The target is an Ecp2 effector domain-containing protein from leotiomyceta fungi: MKLSTPFVAALPLCSAWHLQLYRDAQYKNVIEDRSGTLGQPCKNLASKNVASSMHWDAGALNCEIVLYNDDDCKEQGGILGRSRGDWNLPQFSSGAQDKTNSYKINC

The starting binder is an antibody Fv, numbered sequentially along each chain: VH: EVQLVQSGAEVKKPGSSVKVSCKASGGTLKNYAISWVRQAPGQGLEWMGGIISPLGGENYAQKFQGRVTITADESTSTAYMELSSLRSEDTAVYYCARSLIGGEDEPSWGQGTLVTVSS VL: NFMLTQPHSVSESPGKTVTISCTRSSGNIRKNFVYWYQQRPGSAPTTVIYRNSDRSSGVPDRFSGSIDSSSNSASLTISGLKTEDEADYYCQSYDSSTNLVVFGGGTKLTVL

The two are predicted to dock like this:
């Protein structure tokens, strides 16, 4: 028996999502700079409670970024923001600045 | 389904200010982008500014910089737009809208608030 | 900043199909979601299409949205036109480089 499975031809590269988080406003002092083509299970930031600005590129799949106040993406402390579209936030609001502890990316 | 209910129509004199409210019912404004959009008689939709609560802060169209203030009170699920130094060309219907940015949900529109500026 | 350009008006007969275009002047139309709103005279806008092609709750499936990267444009297509479809239609997107919302100028649809 055998059906040979044809090798799937390489698809054109999908643009990756790209997350950049910064300690200071106006995109200064990077604390997270990651890209991927698959989702990101919940990740705790190494630099917690300092994020003040961000770039989010959702990529070709329009992946959703979700930012959390608590560790382990717990909703008890609140979701600080979410977007499936590109997002360039040069200054987090006073209610959300210095509060980010974890994030996940849903594709 | 969220419904956005705005405060009633206002008649104002030139030089004064107006503050329009927008209350969410059947849902929340928390973690959503809130926008204010106006429409002068016979004209198209004109974005004035918005807020991405809580993360994104306030952004205003250049035309309205210095005259418009947009705020939100998450505890009452109410957003506000205050426009100062009113002129006759500010006569318009003012709309609030949720989720014009971000793509996290379908946008919802308030019913509109007519503001008439006349001497 | 980019602009979104729509035809001023379009018309078509009941039962036919109309397409309303929305062309982005600079940058990539796919960079930011396109939304479509219907506004009848004297009424607030209502959402028809969000996230380029998703129909809002209660919108009939004869309404569809699409994106064409080669012409850098979005389209709203309404098939099986009905007289109640006569309205103004606006496209809208977000300029993520300036954090400003951009509306098209609107298209008056007449159903003859």
């Amino acid at each position: 028996m055998k059906l040979s499975t044809p090798f799937v031809a390489a698809l054109p590269l999908c643009s990756a999502w790209h997350l950049q988080l910064y300690r200071d406003a106006q995109y200064k002092n990077v604390i997270e700079d990651r890209s991927g083509t698959l989702g990101q299970p919940c990740k705790n930031l190494a630099s917690k409670n300092v994020a003040s600005s961000m770039h989010w590129d959702a990529g070709a799949l329009n992946c959703e970024i979700v930012l959390y106040n608590d560790d382990d993406c717990k909703e008890q402390g609140g979701i600080l923001g979410r977007s499936r579209g590109d997002w360039n936030l040069p200054q987090f609001s006073s209610g959300a600045q210095d509060k980010t502890n974890s994030y996940k990316i849903n594709c | 389904e969220v419904q956005l209910v705005q405060s009633g129509a206002e008649v104002k004199k030139p030089g004064s200010s107006v503050k329009v409210s927008c209350k969410a019912s059947g849902g929340t404004l928390k973690n959503y982008a809130i926008s204010w959009v106006r429409q002068a008689p016979g004209q198209g939709l004109e974005w004035m500014g918005g807020i991405i609560s809580p993360l994104g802060g306030e952004n205003y169209a250049q035309k309205f910089q210095g005259r418009v203030t947009i705020t939100a009170d998450e505890s009452t699920s109410t957003a506000y737009m205050e426009l100062s130094s009113l002129r006759s060309e500010d006569t318009a219907v003012y709309y609030c809208a949720r989720s014009l940015i971000g793509g996290e949900d379908e946008p919802s529109w308030g019913q509109g608030t007519l503001v008439t500026v006349s001497s | 900043n980019f602009m979104l350009t729509q035809p001023h008006s379009v018309s078509e007969s009941p039962g036919k199909t109309v397409t309303i275009s929305c062309t982005r002047s600079s940058g990539n139309i796919r960079k930011n979601f396109v939304y479509w709103y219907q506004q009848r005279p004297g009424s607030a806008p209502t959402t028809v299409i969000y996230r380029n092609s998703d129909r809002s709750s209660g919108v009939p499936d004869r309404f569809s949205g699409s994106i064409d990267s080669s012409s850098n444009s979005a389209s709203l297509t309404i098939s099986g036109l009905k007289t109640e479809d006569e309205a103004d239609y606006y496209c809208q997107s977000y300029d993520s480089s300036t954090n400003l919302v951009v509306f098209g100028g609107g298209t008056k649809l007449t159903v003859l």

The site centers on target residues Ile79 to Ala96, where a hydrophobic patch including Leu80, Trp87 and Phe92 adjoins a loop carrying Arg84 and Asp86. All structures and binding changes here are computed, not measured. Each variant is built on the best design so far, called the parent sequence.

Q: Light-chain Lys31His and Ser96Tyr replace a lysine salt-bridged to target Asp57 and Asp86, and a serine touching Asp86 and Asn88. Where does this variant land relative to the parent sequence?

A: Far below it in the prediction, with no reliable pose. Mostly neutral histidine probably cannot sustain the salt bridges, though tyrosine may contribute.

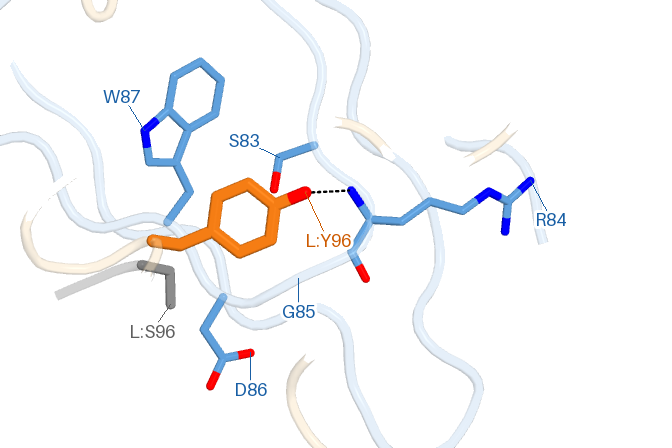
Light-chain Ser96Tyr near target Ser83 to Trp87, parent overlaid on the new pose, with the old side chain gray, the new orange and the target blue. Throughout, dashed lines are the polar contacts of just the one model drawn; some don't hold up in repeat predictions, and the text doesn't count them.

Q: Light-chain Lys31Arg changes that lysine, and Phe33Asn removes a ring lying against target Asn62, Arg84 and Gly85. Would I regret ordering this?

A: Probably; predicted binding is much worse, and the pose uncertain. Arginine preserves the charge, so suspicion falls on the lost ring.

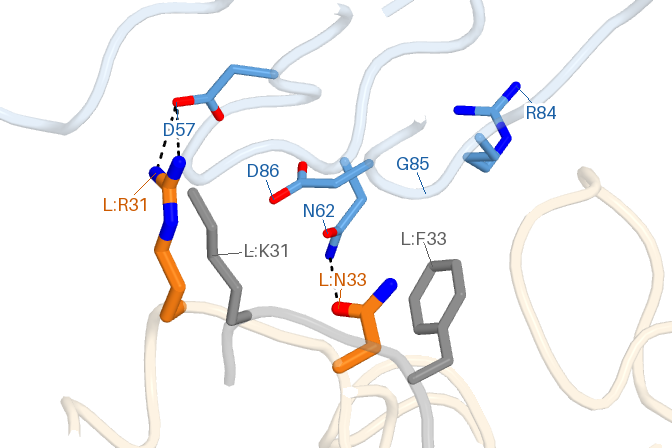
Light-chain Lys31Arg and Phe33Asn near target Asp57, Asn62, Arg84 and Asp86.

Q: Heavy-chain Leu55Asn replaces a leucine nestled among target Leu67, Leu80, Trp87, Leu89 and Phe92, while light-chain Arg51Tyr removes a positive charge near target Arg84. Is the modelled grip tighter?

A: Seemingly not; it loosens greatly, and no dependable complex emerges. A polar amide likely suits the hydrophobic patch poorly, although neither mutation is tested alone.

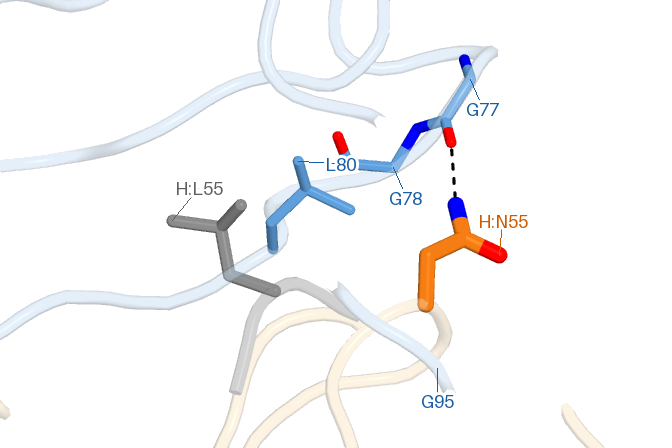
Heavy-chain Leu55Asn near target Leu80 and Gly95, parent overlaid on the new pose.

Q: Heavy-chain Leu55Pro and Gly102Leu alter backbone hydrogen-bonding positions, the first meeting target Leu80 and Ser93, the second Ser83, Arg84 and Gly85. Where does this variant rank?

A: It is predicted far below the parent sequence, without a trustworthy pose. Proline lacks a backbone NH to donate, and leucine may suit the polar loop badly.

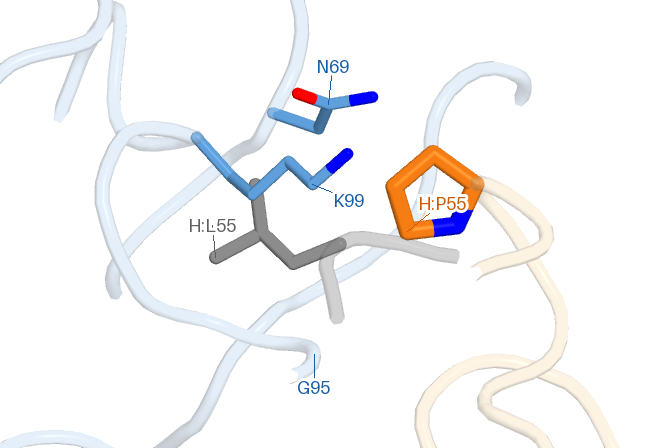
Heavy-chain Leu55Pro near target Asn69, Gly95 and Lys99, parent overlaid on the new pose.

Q: Heavy-chain Pro54Val changes a contact with target Leu80, Ser93 and Ala96, and light-chain Arg51Asp reverses the charge beside target Arg84. Is this an order I'd regret?

A: Probably; computed binding falls sharply. The charge reversal looks favorable on paper, and no convincing structure is available to explain the loss.

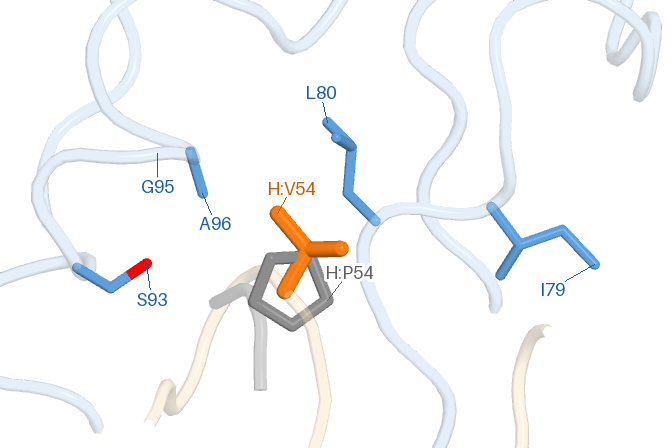
Heavy-chain Pro54Val near target Leu80, Ser93 and Ala96.

Q: Heavy-chain Tyr32Asn changes a residue without lasting target contact, while light-chain Lys31Arg changes the partner of target Asp57 and Asp86. Does this variant hold on more tightly?

A: Seemingly not; its predicted grip loosens. Arginine keeps the salt bridges, but heavy-chain Asn31 loses its hydrogen bond to target Ile79. The tyrosine may have supported that heavy-chain loop.

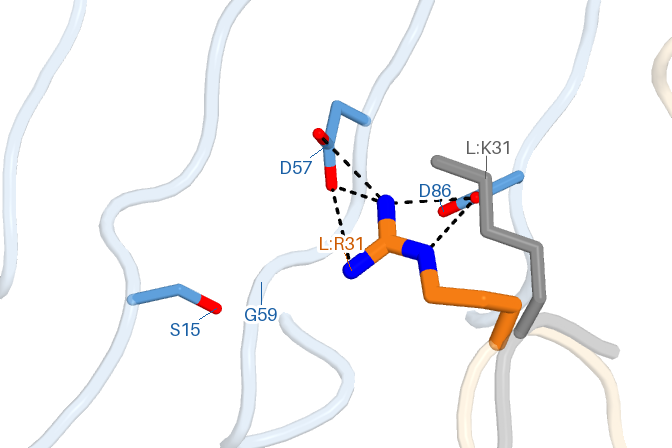
Light-chain Lys31Arg near target Asp57, Gly59 and Asp86.

Q: Light-chain Lys31Arg, at the same salt bridges, now joins light-chain Asn99Gly, which removes a side chain bonded to the backbone of target Asn88. Where does the pair land?

A: Far below the parent sequence, by prediction, with its placement unresolved. Losing that hydrogen bond or loosening the loop could be responsible.

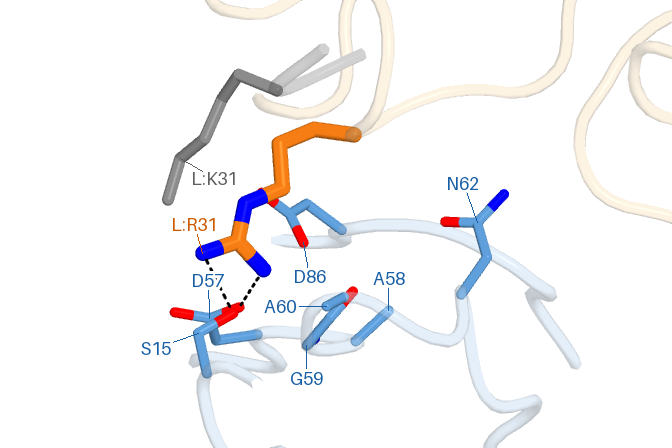
Light-chain Lys31Arg near target Asp57, Asn62 and Asp86.

Q: Heavy-chain Pro54Glu and Leu55Phe replace neighbors that both rest against target Leu80 and Ala96. Would I regret ordering them?

A: Probably; expected binding is far worse, and no pose is credible. Charge and extra bulk together may be more than the hydrophobic patch accommodates.

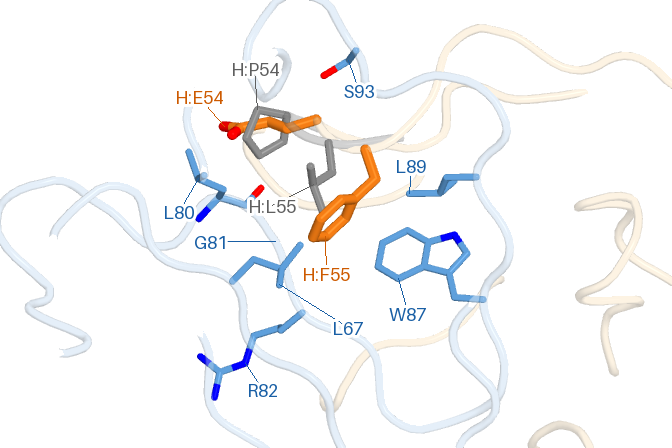
Heavy-chain Pro54Glu and Leu55Phe near target Leu67, Leu80 and Trp87.

Q: Heavy-chain Ile52Met changes a contact with target Trp87, and Pro54Ile one with target Leu80, Ser93 and Ala96. Does the hold tighten?

A: Seemingly not; the modelled grip stays similar, and the parent sequence stands. Methionine still meets Trp87, while isoleucine touches target Gly95 and Ala96 and makes backbone bonds to Leu80 and Ser93. These hydrophobic replacements appear tolerated.

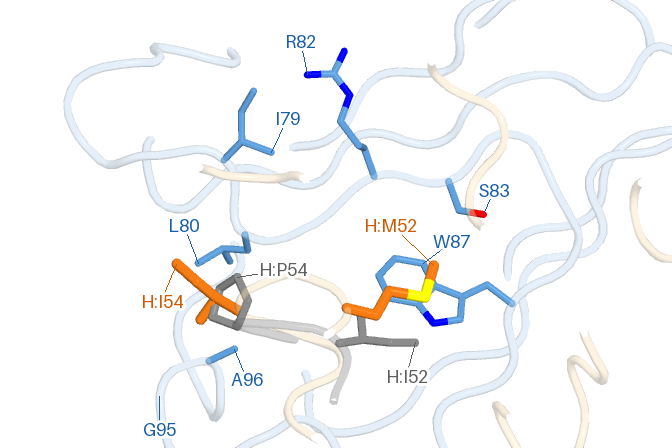
Heavy-chain Ile52Met and Pro54Ile near target Leu80, Trp87 and Ala96.

Q: Heavy-chain Gly102Val replaces the glycine bonded to target Ser83, Arg84 and Gly85, alongside light-chain Lys31Arg at the target aspartates. Where does this variant fall?

A: Below the parent sequence in predicted binding. The salt bridges survive, but valine merely leans on Ser83, losing the backbone bonds. Its branched side chain may hinder a close approach.

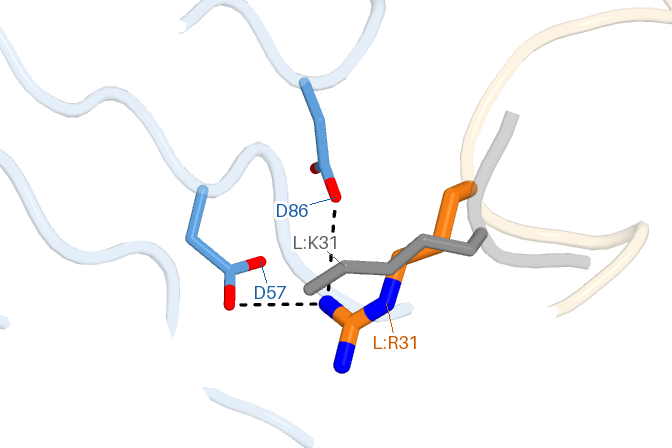
Light-chain Lys31Arg near target Asp57 and Asp86.

Q: Heavy-chain Leu55Phe enlarges the residue in the hydrophobic patch, and Gly103Thr replaces a glycine grazing target Arg84. Would I regret this pair?

A: Probably; computed binding worsens. Phenylalanine keeps the packing partners, but a backbone bond moves from target Leu80 to Phe92, and threonine makes no stable contact. Either mutation may shift how the antibody sits.

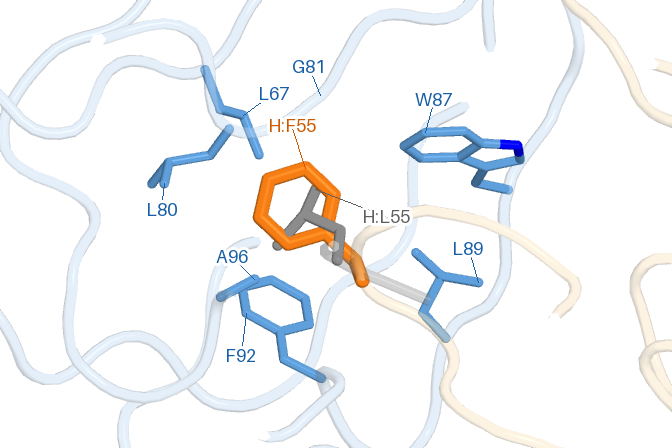
Heavy-chain Leu55Phe near target Leu67, Leu80, Trp87 and Phe92.

Q: Heavy-chain Gly57Glu and Gly103Tyr replace glycines that brush target Ser93 and Arg84, respectively. Is a firmer grip predicted?

A: No, a much looser one, with no reliable arrangement. These positions may need glycine's small size or backbone freedom.

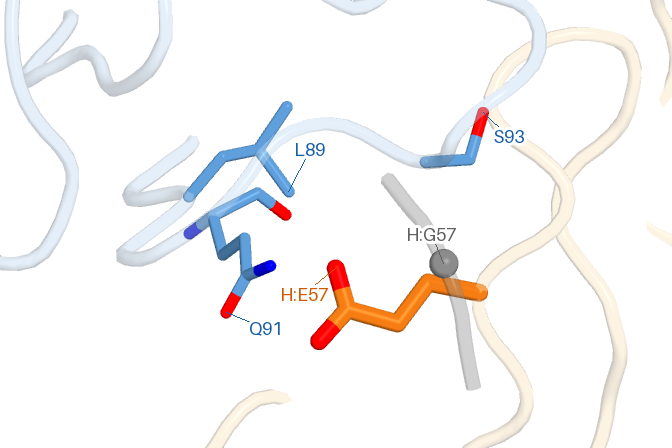
Heavy-chain Gly57Glu near target Leu89, Gln91 and Ser93.

Q: Heavy-chain Gly57Ser and Gly103Phe change the same lightly touching glycines. Where do they land relative to the parent sequence?

A: Far below it in the calculation, again with an uncertain pose. Both variants put a ring at position 103, suggesting crowding, but both also lose Gly57.

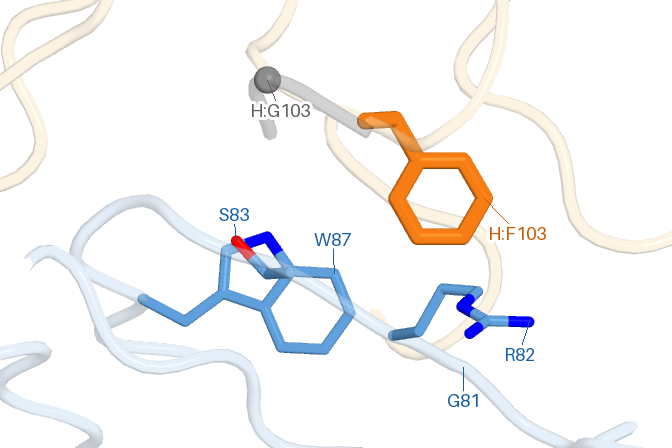
Heavy-chain Gly103Phe near target Arg82, Ser83 and Trp87.

Q: Heavy-chain Gly102Asn changes the glycine bonded to target Ser83 through Gly85, and light-chain Ser96His the serine at target Asp86 and Asn88. Would I regret ordering this?

A: No, predicted binding improves, and this becomes the parent sequence. Asparagine keeps the Arg84 backbone bond and lies against Arg84 and Gly85, while histidine pairs backbones with Asn88. Heavy-chain Glu104 gains a salt bridge to Arg84, and light-chain Lys31 and Asn32 bond to Asp86's backbone. Closer engagement of this loop may outweigh contacts lost at target Ile79, Ser93 and Ala96, though neither mutation can be credited alone.

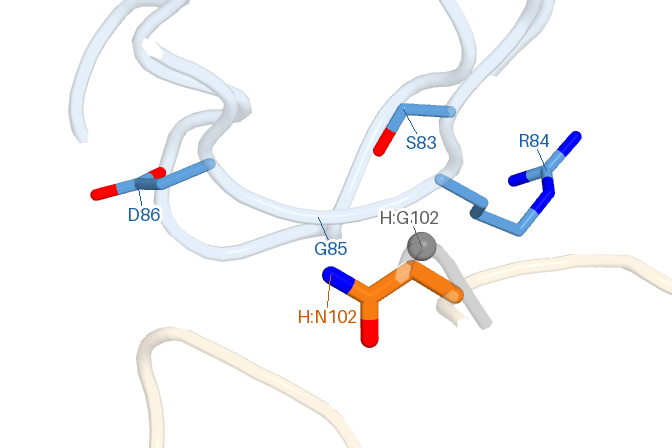
Heavy-chain Gly102Asn near target Ser83 to Asp86.

Q: Heavy-chain Gly57Thr replaces the glycine skimming target Ser93, and Glu104Asp shortens an acid bridged to target Arg84 and close to Glu64. Does this variant hold more tightly?

A: Seemingly not; its predicted grip loosens greatly. Threonine touches Ser93 and aspartate keeps the bridge, but light-chain Tyr94 and Asn99 lose hydrogen bonds to target Trp87, and light-chain His96 its bond to target Asn88. The antibody may be repositioned.

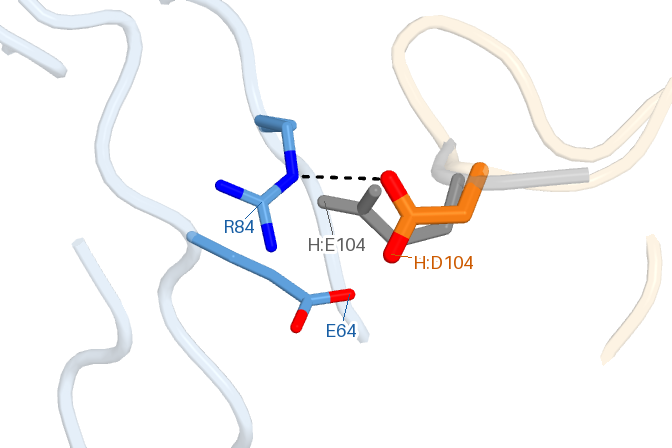
Heavy-chain Glu104Asp near target Glu64 and Arg84.

Q: Heavy-chain Gly56Ala adds a methyl where glycine grazes target Trp87, Leu89 and Ser93, and light-chain Lys31Arg changes the partner of target Asp57 and Asp86. Where does this variant land?

A: Above the parent sequence in predicted binding, so both mutations carry forward. Arginine keeps the salt bridges and also reaches target Gly59, while light-chain Asn99 regains its bond to target Asn88. Alanine's contacts remain faint, though it may steady its loop. Earlier Lys31Arg variants fare worse, so the gain may depend on alanine or the changed parent sequence.

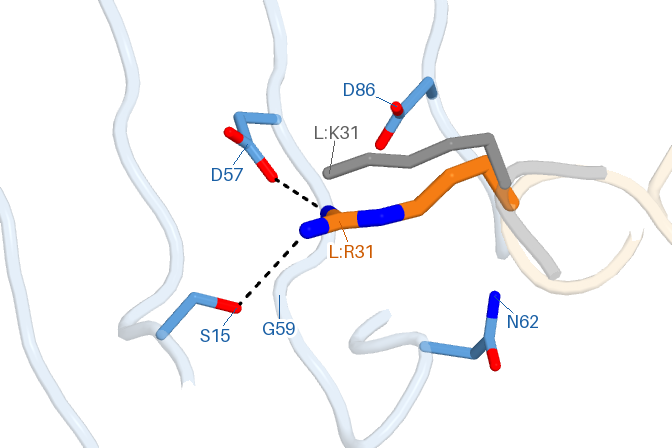
Light-chain Lys31Arg near target Asp57, Gly59, Asn62 and Asp86.

Q: Heavy-chain Asn31Gly removes a side chain brushing target Ile79, and light-chain His96Ser reverts the residue at target Asp86 and Asn88. Is this an order I'd regret?

A: Probably; modelled binding gets worse. Glycine makes no lasting contact, and serine touches Asp86 without the Asn88 backbone bond. That hints at histidine's value without isolating it.

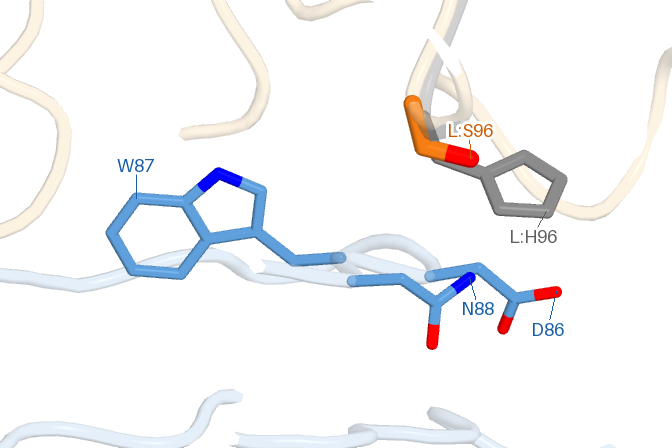
Light-chain His96Ser near target Asp86, Trp87 and Asn88.

Q: Heavy-chain Leu29Phe changes a residue lacking consistent target contact, and light-chain Tyr94Phe trims the hydroxyl from a ring against target Trp87. Is the hold any tighter?

A: Seemingly not; the predicted grip stays similar, and neither mutation is kept. Phenylalanine still meets Trp87, suggesting the ring suffices. Heavy-chain Asn102 gains contacts with target Ser83 and Asp86 without evident benefit.

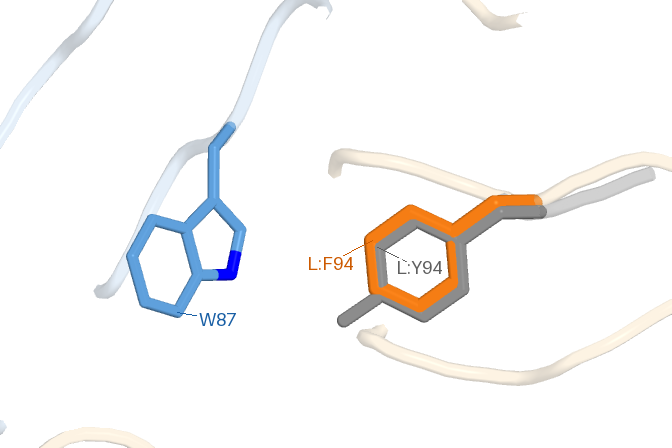
Light-chain Tyr94Phe near target Trp87.

The best design combines heavy-chain Gly56Ala and Gly102Asn with light-chain Lys31Arg and Ser96His: VH: EVQLVQSGAEVKKPGSSVKVSCKASGGTLKNYAISWVRQAPGQGLEWMGGIISPLAGENYAQKFQGRVTITADESTSTAYMELSSLRSEDTAVYYCARSLINGEDEPSWGQGTLVTVSS VL: NFMLTQPHSVSESPGKTVTISCTRSSGNIRRNFVYWYQQRPGSAPTTVIYRNSDRSSGVPDRFSGSIDSSSNSASLTISGLKTEDEADYYCQSYDHSTNLVVFGGGTKLTVL

It is predicted to bind far better than the starting antibody, with moderate confidence in the modelled interface.

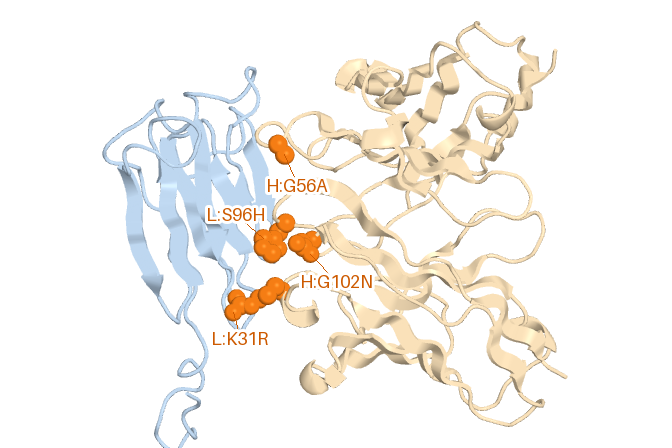
The final complex, with the target pale blue, the binder pale orange and side chains that differ from the start as orange spheres.

For this target, the predictions favor a hydrophobic anchor beside a polar network. Heavy-chain Leu55 supplies the anchor against target Leu67, Leu80, Trp87 and Phe92, with nonpolar residues at heavy-chain 52 and 54. Light-chain 31 suits a positive charge facing target Asp57 and Asp86, and aromatic rings at light-chain 33 and 94 cover target Arg84 and Trp87. Heavy-chain Asn102 and Glu104, with light-chain Asn32, His96 and Asn99, engage target Arg84 through Asn88, often through its backbone. The gains come in pairs: heavy-chain Asn102 with light-chain His96, then heavy-chain Ala56 with light-chain Arg31.

The predictions disfavor variants with asparagine, proline or phenylalanine at heavy-chain 55, leucine or valine at heavy-chain 102, or replacements for heavy-chain Gly57 and Gly103. Variants removing light-chain Arg51 also fare poorly, despite its apparent repulsion with target Arg84. Because every mutation arrives with a partner, each warning about a single position remains an inference.